Interviewer: A leucine sits among the hydrophobic loop residues of our target, a low molecular weight phosphatase family protein from Clostridia, facing an 88-residue helical minibinder.

The target sequence is MNTFDKVIFVCNGNTCRSPMAATVMANLKQDIISESRGMVVLFPEPYNPKAVAVAAKHNMIIPNNSAKQLLNEDFGNDTLVLAMNSHMKQKIYDEYSEAINVYTLSEYAGEPEQDIKDPYGKGIEEYNACFEMICRLVGKVAEYLDGLSEEKEDKGEEQ

The starting binder is QSALERLEELEEEVRENPEKVEELFQELSKMFEEAISQIKNPEEREEAEKAYERLRKEAKSYKDEEELRVLFRKAVGFFEYILEKLSQ

Predicted starting complex, target first:
Amino acid sequence: MNTFDKVIFVCNGNTCRSPMAATVMANLKQDIISESRGMVVLFPEPYNPKAVAVAAKHNMIIPNNSAKQLLNEDFGNDTLVLAMNSHMKQKIYDEYSEAINVYTLSEYAGEPEQDIKDPYGKGIEEYNACFEMICRLVGKVAEYLDGLSEEKEDKGEEQ
Amino acid sequence: QSALERLEELEEEVRENPEKVEELFQELSKMFEEAISQIKNPEEREEAEKAYERLRKEAKSYKDEEELRVLFRKAVGFFEYILEKLSQ
């Protein structure tokens, strides 16, 4: 099966990069469930206000949710997991016995050398640069996933 | 001195003295253990203990002082969350 029902974006704290990515995907592709998780979540922390503000500046509304810890039950054959960098991808495979379908966002977008830096603790300009990079990379992923759906339809499957 | 006042002082000390973050983290850890032990609801206490263990694991595996300072700020937020639970 080459198609996914869900995409989970993973960053460290689930308050900035992964909520941004999930929001961008949800705006670009409504036929997939877009969620986010963190590698280290200590409490249901609200999303970072700078991340929310930057998304709004680009006409995207990050839902009023809170940080959620990545768990083994989040993995599955129909779920794509996109980590913010290679170190995090490796950590997921090392720590989660059920890990499957884990890639970096950048490698899945065709830019395997690109890491998405954590803007935490920095100014609004760094958050904006992070958001714009995420928009570009998620856009490439969304186009790739649309191509898979179109390939399936072209093979004559009934709708 | 209230726990919140001490927490604010620790946060400022880390900001002003980043090389002391490990020492200051040890003090914060003692504050965590005391606060978590006071949580009355067993399910909430267990969740806090799991989160605290996650925090301790990350504190042992940090790669540089910047990572530990980021973790310290997350720890401050977690402690504030625990104090809110205790006040209810």
């Amino acid at each position: 099966m080459n198609t996914f029902d869900k995409v989970i974006f993973v960053c460290n704290g689930n308050t900035c990069r992964s909520p941004m990515a999930a929001t961008v995907m949800a705006n670009l592709k409504q036929d997939i469930i877009s969620e986010s998780r963190g590698m280290v979540v200590l409490f249901p922390e609200p999303y970072n206000p700078k991340a929310v503000a930057v998304a709004a500046k680009h006409n995207m509304i990050i839902p009023n949710n809170s940080a959620k810890q990545l768990l083994n039950e989040d993995f599955g054959n129909d779920t794509l997991v996109l980590a913010m960098n290679s170190h995090m991808k490796q950590k997921i495979y090392d720590e989660y016995s059920e890990a499957i379908n884990v890639y970096t966002l950048s490698e899945y977008a065709g830019e395997p050398e690109q890491d998405i830096k954590d803007p935490y603790g920095k100014g609004i300009e760094e958050y904006n640069a992070c958001f714009e990079m995420i928009c570009r990379l998620v856009g490439k992923v969304a186009e790739y996933l649309d191509g898979l759906s179109e390939e399936k339809e072209d093979k004559g499957e009934e709708q | 001195q209230s726990a919140l006042e001490r927490l604010e002082e620790l946060e400022e000390e880390v900001r002003e003295n980043p090389e002391k973050v490990e020492e200051l983290f040890q003090e914060l850890s003692k504050m965590f253990e005391e606060a978590i032990s006071q949580i009355k609801n067993p399910e909430e206490r267990e969740e806090a203990e799991k989160a605290y263990e996650r925090l301790r694991k990350e504190a042992k595996s940090y790669k540089d002082e910047e990572e530990l300072r980021v973790l310290f700020r997350k720890a401050v937020g977690f402690f504030e969350y625990i104090l809110e639970k205790l006040s209810q």

What meets that leucine, L42?

Designer: The binder's A51 and L55 on helix 3, and F78 on helix 4. Every structure and binding outcome here is computed, not measured.

Interviewer: Is the binder variant R54K/E58Q a predicted gain, a loss, or neutral?

Designer: A large loss, with no reliable bound pose. R54 starts out hydrogen bonded to the target's Q69 and V41 backbone, while E58 touches V40 and forms a salt bridge with K91. Lysine offers fewer hydrogen bonds and glutamine has no charge, but either mutation could be responsible.

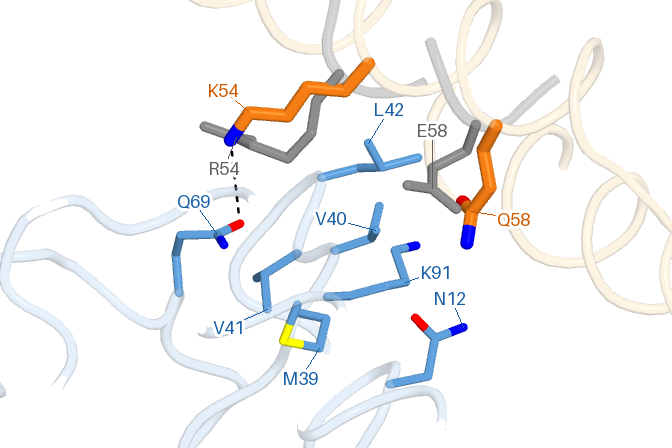
R54K/E58Q near target V40, V41, Q69 and K91, with old side chains gray, new ones orange and target residues blue. Only one of the repeated predictions is pictured each time, with dashes for its possible hydrogen bonds; a bond that most other predictions lack is treated as absent in the text.

Interviewer: Does L55I/E58Q/K74R affect predicted binding?

Designer: It seems to: binding weakens sharply, and the placement becomes uncertain. Isoleucine branches closer to the backbone, which may spoil position 55's fit against target L42. E58 also loses its charge, and K74, which skims the target's N12, G13, L42 and F43, gets bulkier. Their effects can't be separated.

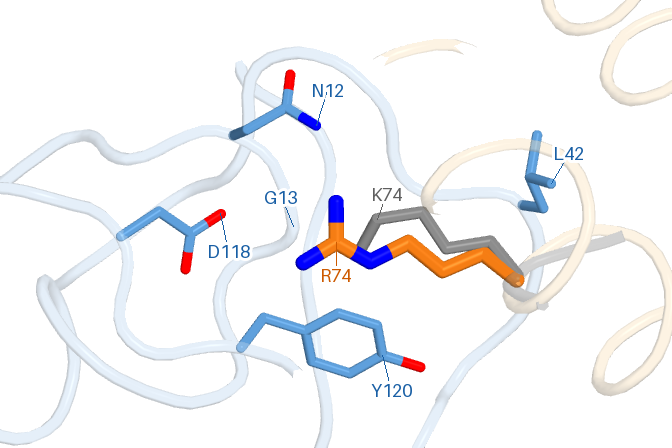
K74R laid onto the earlier design's pose, near target N12, G13 and L42.

Interviewer: How does L55S compare with the incumbent, still our starting design?

Designer: It falls far short in predicted affinity, with no dependable pose. This mutation stands alone, so position 55 matters. A small, polar serine probably cannot cover target L42 as leucine does.

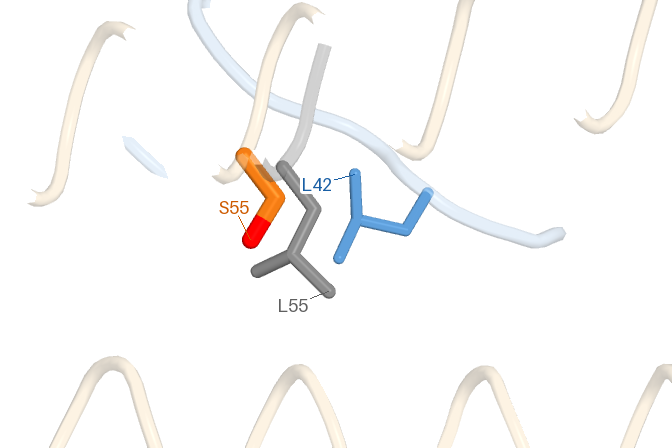
L55S beside target L42.

Interviewer: Would you keep A51W/R54N/R73Q or drop it?

Designer: Drop it; predicted binding suffers badly, and no convincing complex emerges. Tryptophan may crowd target L42, asparagine probably cannot reach R54's partners, and glutamine shortens the side chain resting on target Y120.

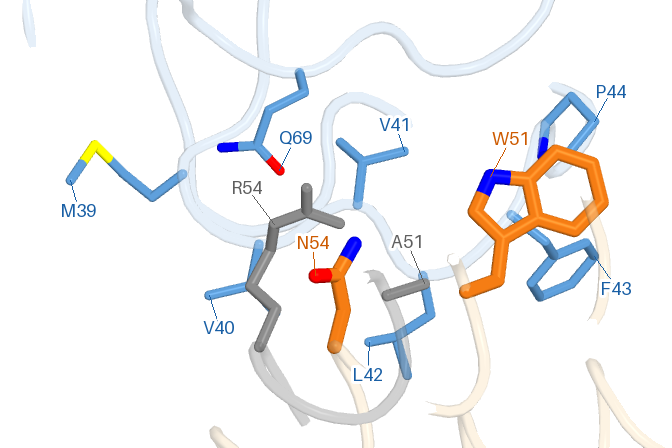
A51W/R54N near target V41, L42 and Q69.

Interviewer: Characterise the outcome of A51M/K63N.

Designer: Impaired binding is predicted. Methionine touches target L42 just as alanine does, gaining no new partner for its bulk. In the binder's loop, K63 lies against target H87, which the shorter asparagine only grazes. Either could account for the loss.

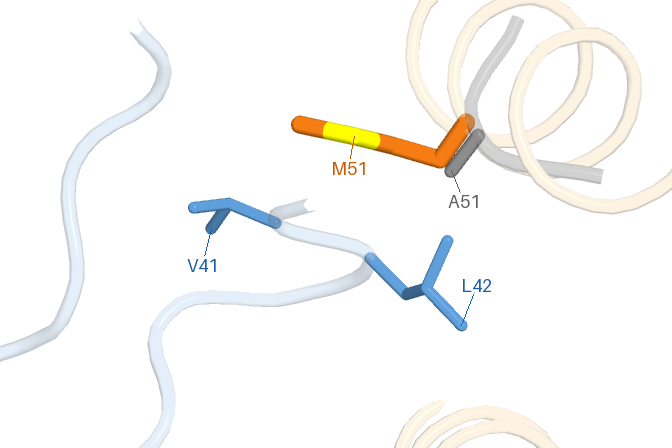
A51M beside target V41 and L42.

Interviewer: Up, down, or flat: how does V70I/Y81W affect binding?

Designer: Up, as modelled, and it becomes the incumbent. On helix 4, V70 has no lasting target contact, whereas isoleucine reaches Y120. Tryptophan keeps tyrosine's contacts with target F43 and P44, using a broader ring. Both plausibly bury more hydrophobic surface.

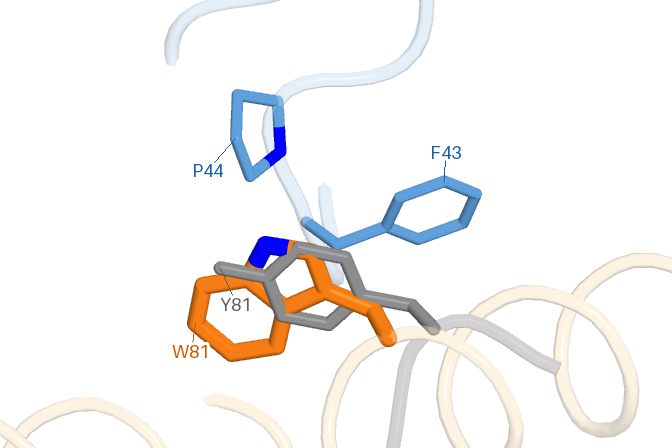
Y81W beside target F43 and P44.

Interviewer: Gain, loss, or neutral for E47Q/A51G/E67D?

Designer: A predicted gain, so all three carry forward. Q47 on helix 3 now brushes target P44, G51 retains only slight contact with L42, and position 67 has no steady partner before or after. The binder even loses K57's salt bridge to target E95 and I70's contact with Y120. These contacts don't explain the improvement.

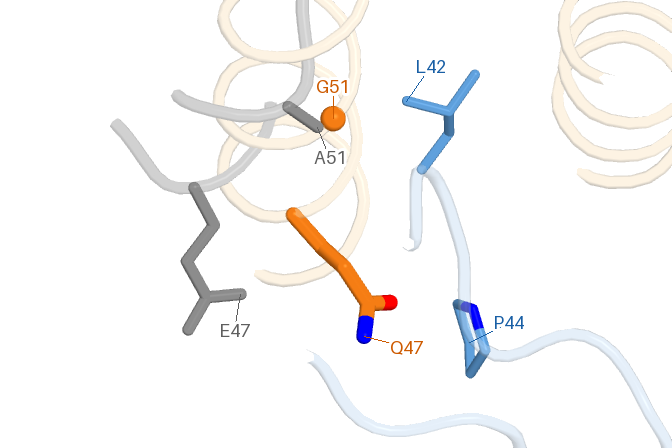
A51G and E47Q near target L42 and P44.

Interviewer: Tell me whether Q47N/R54L/K74L affects binding.

Designer: It appears to weaken in the model. N47 no longer reaches target P44. L54 settles against V40 and L42 but gives up Q69 and the hydrogen bond to V41's backbone. L74 touches V40, but cannot make lysine's hydrogen bonds to N12 and V40's backbone. I infer that this hydrophobic loop also needs polar partners for its backbone.

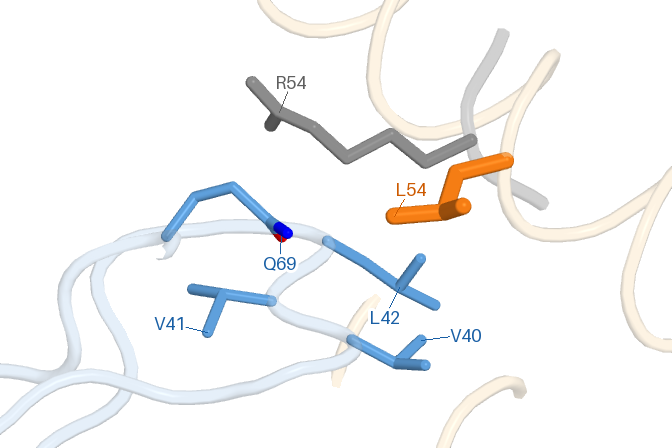
R54L near target V40, V41, L42 and Q69.

Interviewer: How does G51Y/R73Y/K74W compare with the incumbent?

Designer: Its expected affinity falls far short, and no trustworthy pose is found. Large rings replace a glycine beside target L42, an arginine against Y120, and the lysine bonded to N12 and V40. Crowding and lost hydrogen bonds are both plausible causes.

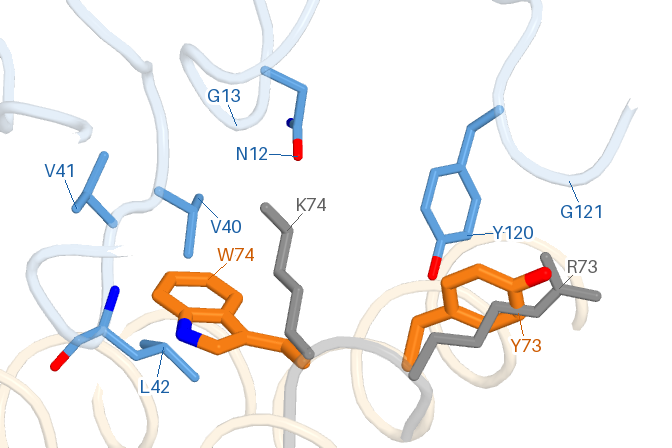
K74W and R73Y laid onto the earlier design's pose, near target N12, V40, L42 and Y120.

Interviewer: Keep or drop K74Q/G77K?

Designer: Keep it as the new incumbent; predicted binding improves. Glutamine preserves the hydrogen bonds to target N12 and V40's backbone, and also nestles against V40. G77 only grazes target F43, but lysine lays its hydrocarbon stem along F43 and Y120 and pairs its charge with E45. That suits an aromatic patch with an acidic edge, though the credit belongs to the pair of mutations.

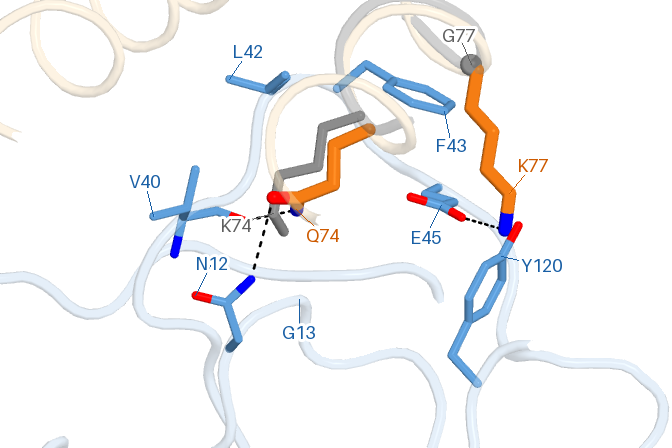
K74Q/G77K near target N12, V40, F43, E45 and Y120.

Interviewer: What is the binding outcome of E80V?

Designer: Improved, by prediction, so it carries forward. Neither side chain at this helix 4 position holds a target contact, which suggests an indirect effect. Elsewhere, the binder's K63 and D67 gain salt bridges to target D94 and K91 respectively, and I70 meets N12. Meanwhile R54 leaves V40, and Q74 loses its hydrogen bond to N12.

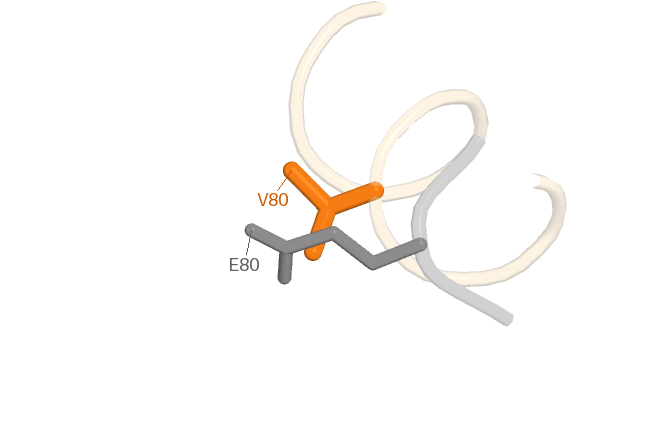
E80V, with no target residue close enough to be drawn.

Interviewer: Up, down, or flat for F32I/K63R?

Designer: Flat in the prediction, so the incumbent stays. Position 32, on helix 2, stays clear of the target. Arginine trades K63's salt bridge with target D94 for hydrogen bonding and packing with H87. Q74 regains N12, while the binder's D67 and R73 lose salt bridges to K91 and D118. The exchanges may roughly cancel.

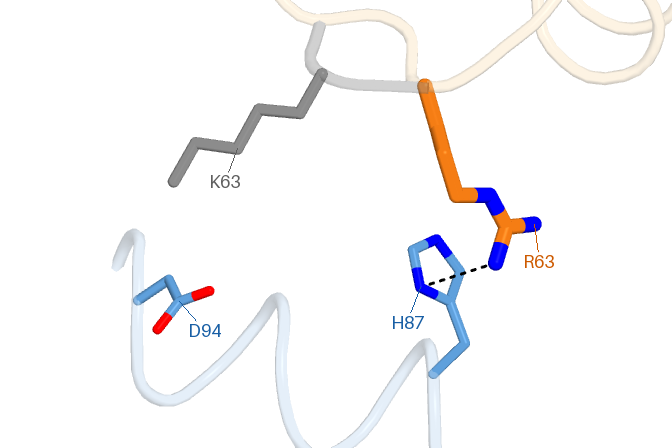
K63R near target H87 and D94.

Interviewer: How would you label Y62E: gain, loss, or neutral?

Designer: A predicted loss. This loop tyrosine has no steady target contact. Glutamate forms a salt bridge with target K91, but also approaches the negatively charged E95, and the binder's E58 and K63 lose their bridges to K91 and D94. The added acid seems to displace existing pairings while bringing repulsion.

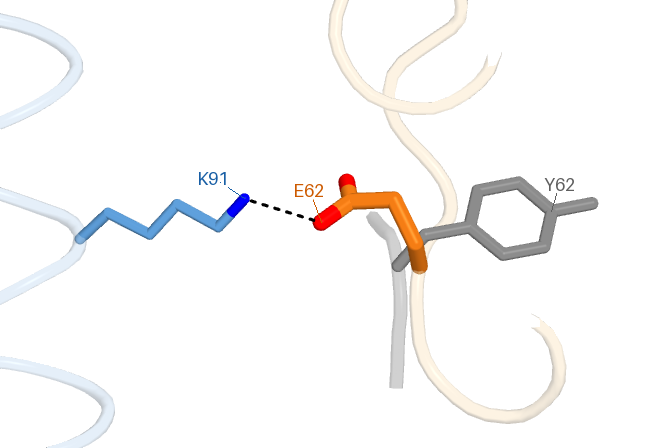
Y62E beside target K91.

Interviewer: Does Q47L/G51L/I70T affect binding?

Designer: It seems to: modelled binding weakens greatly. L47 loses glutamine's contact with target P44, and L51 merely brushes L42 and F43. T70 keeps isoleucine's contacts with N12 and V40, even adding a hydrogen bond to N12. However, the binder's R54 leaves Q69, and E58 leaves V40 and K91. Bulk at 51 may be shifting helix 3.

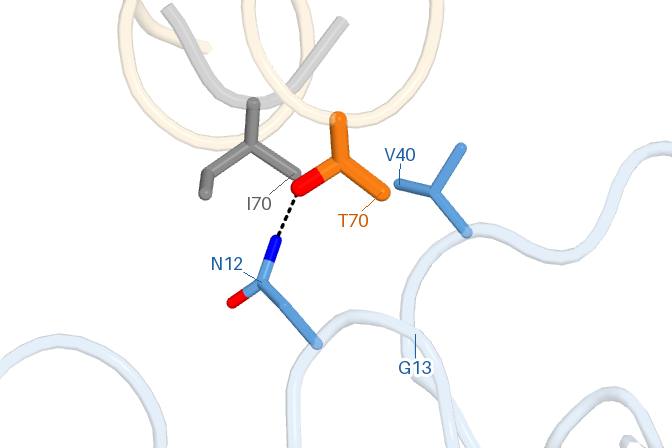
I70T near target N12, G13 and V40.

Interviewer: How does E33K/E66D/A75G measure up to the incumbent?

Designer: It falls short in computed affinity. Position 33 stays away from the target, and 75 skims L42 either way, although glycine may loosen helix 4. The shorter D66 loses glutamate's contact with target H87. The nearby K63 and D67 also lose their salt bridges, so that end of the interface may be slipping.

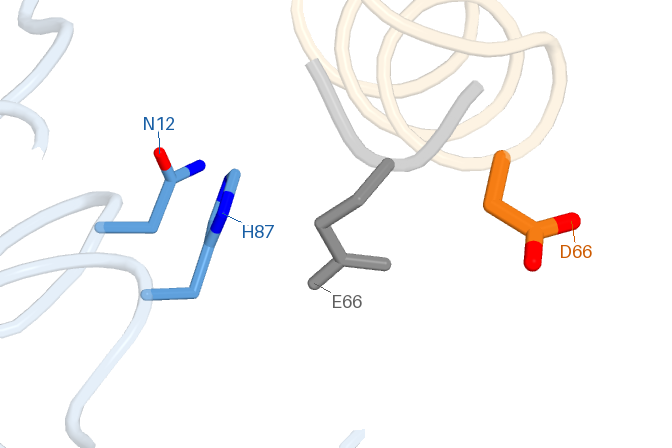
E66D near target N12 and H87.

Interviewer: Would you keep Q47K/E58S or drop it?

Designer: Either way; predicted binding hardly shifts, and the incumbent stays. K47 gives up target P44 and just brushes L42. Serine scarcely reaches V40 and loses the K91 salt bridge, but also removes a negative charge near E95, while the binder's R54 regains its hydrogen bond to V41's backbone. E58's salt bridge therefore looks dispensable in this setting.

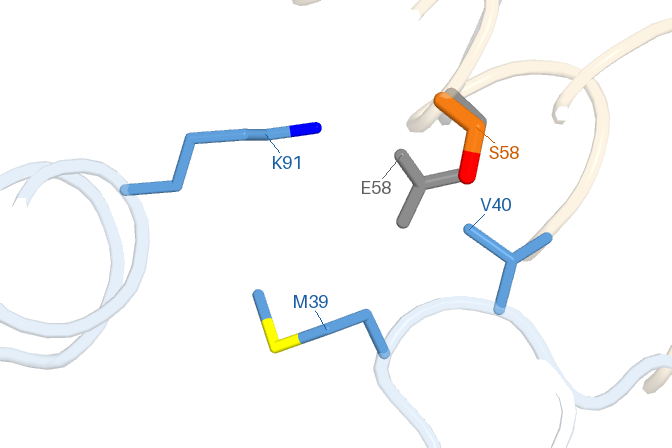
E58S near target M39, V40 and K91.

Interviewer: Which design comes out best overall?

Designer: The one carrying E47Q/A51G/E67D/V70I/K74Q/G77K/E80V/Y81W. It is predicted to bind far better than the start, with a confidently modelled interface.

Its sequence is QSALERLEELEEEVRENPEKVEELFQELSKMFEEAISQIKNPEEREQAEKGYERLRKEAKSYKDEEDLRILFRQAVKFFVWILEKLSQ

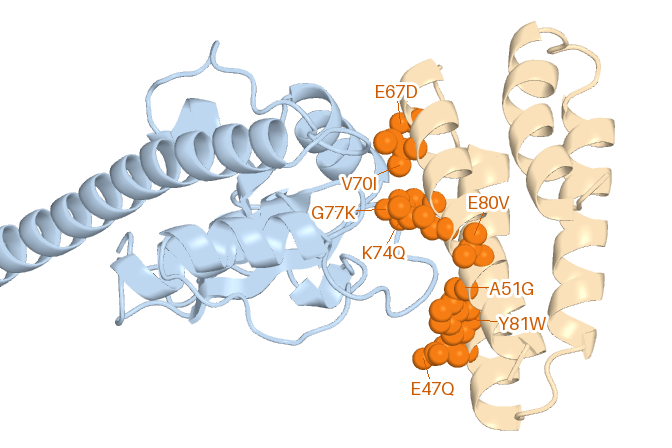
The final complex, with the target pale blue, the binder pale orange and side chains that differ from the start as orange spheres.

Interviewer: What does this target want from a binder?

Designer: The predictions favor hydrophobic cover for the target's V40, L42 and F43, supplied by the binder's I70, L55, F78 and W81. Around that, they favor long polar side chains: R54 against L42 and Q69, Q47 against P44, and Q74 hydrogen bonding to V40's backbone. K77 and R73 both lie along target Y120 while pairing with E45 and D118 respectively.

At the target's helical edge, the favored arrangement has binder D64 and E66 meeting H87, D67 paired with K91, and K63 with D94, though individual salt bridges appear exchangeable. Valine is preferred to glutamate at 80, despite making no steady contact.

The clearest things to avoid are serine at 55 and glutamate at 62, near target E95. The predictions also lean against anything bulky at 51, replacing R54, and hydrophobic residues at 74, although those lessons all come from combined mutations.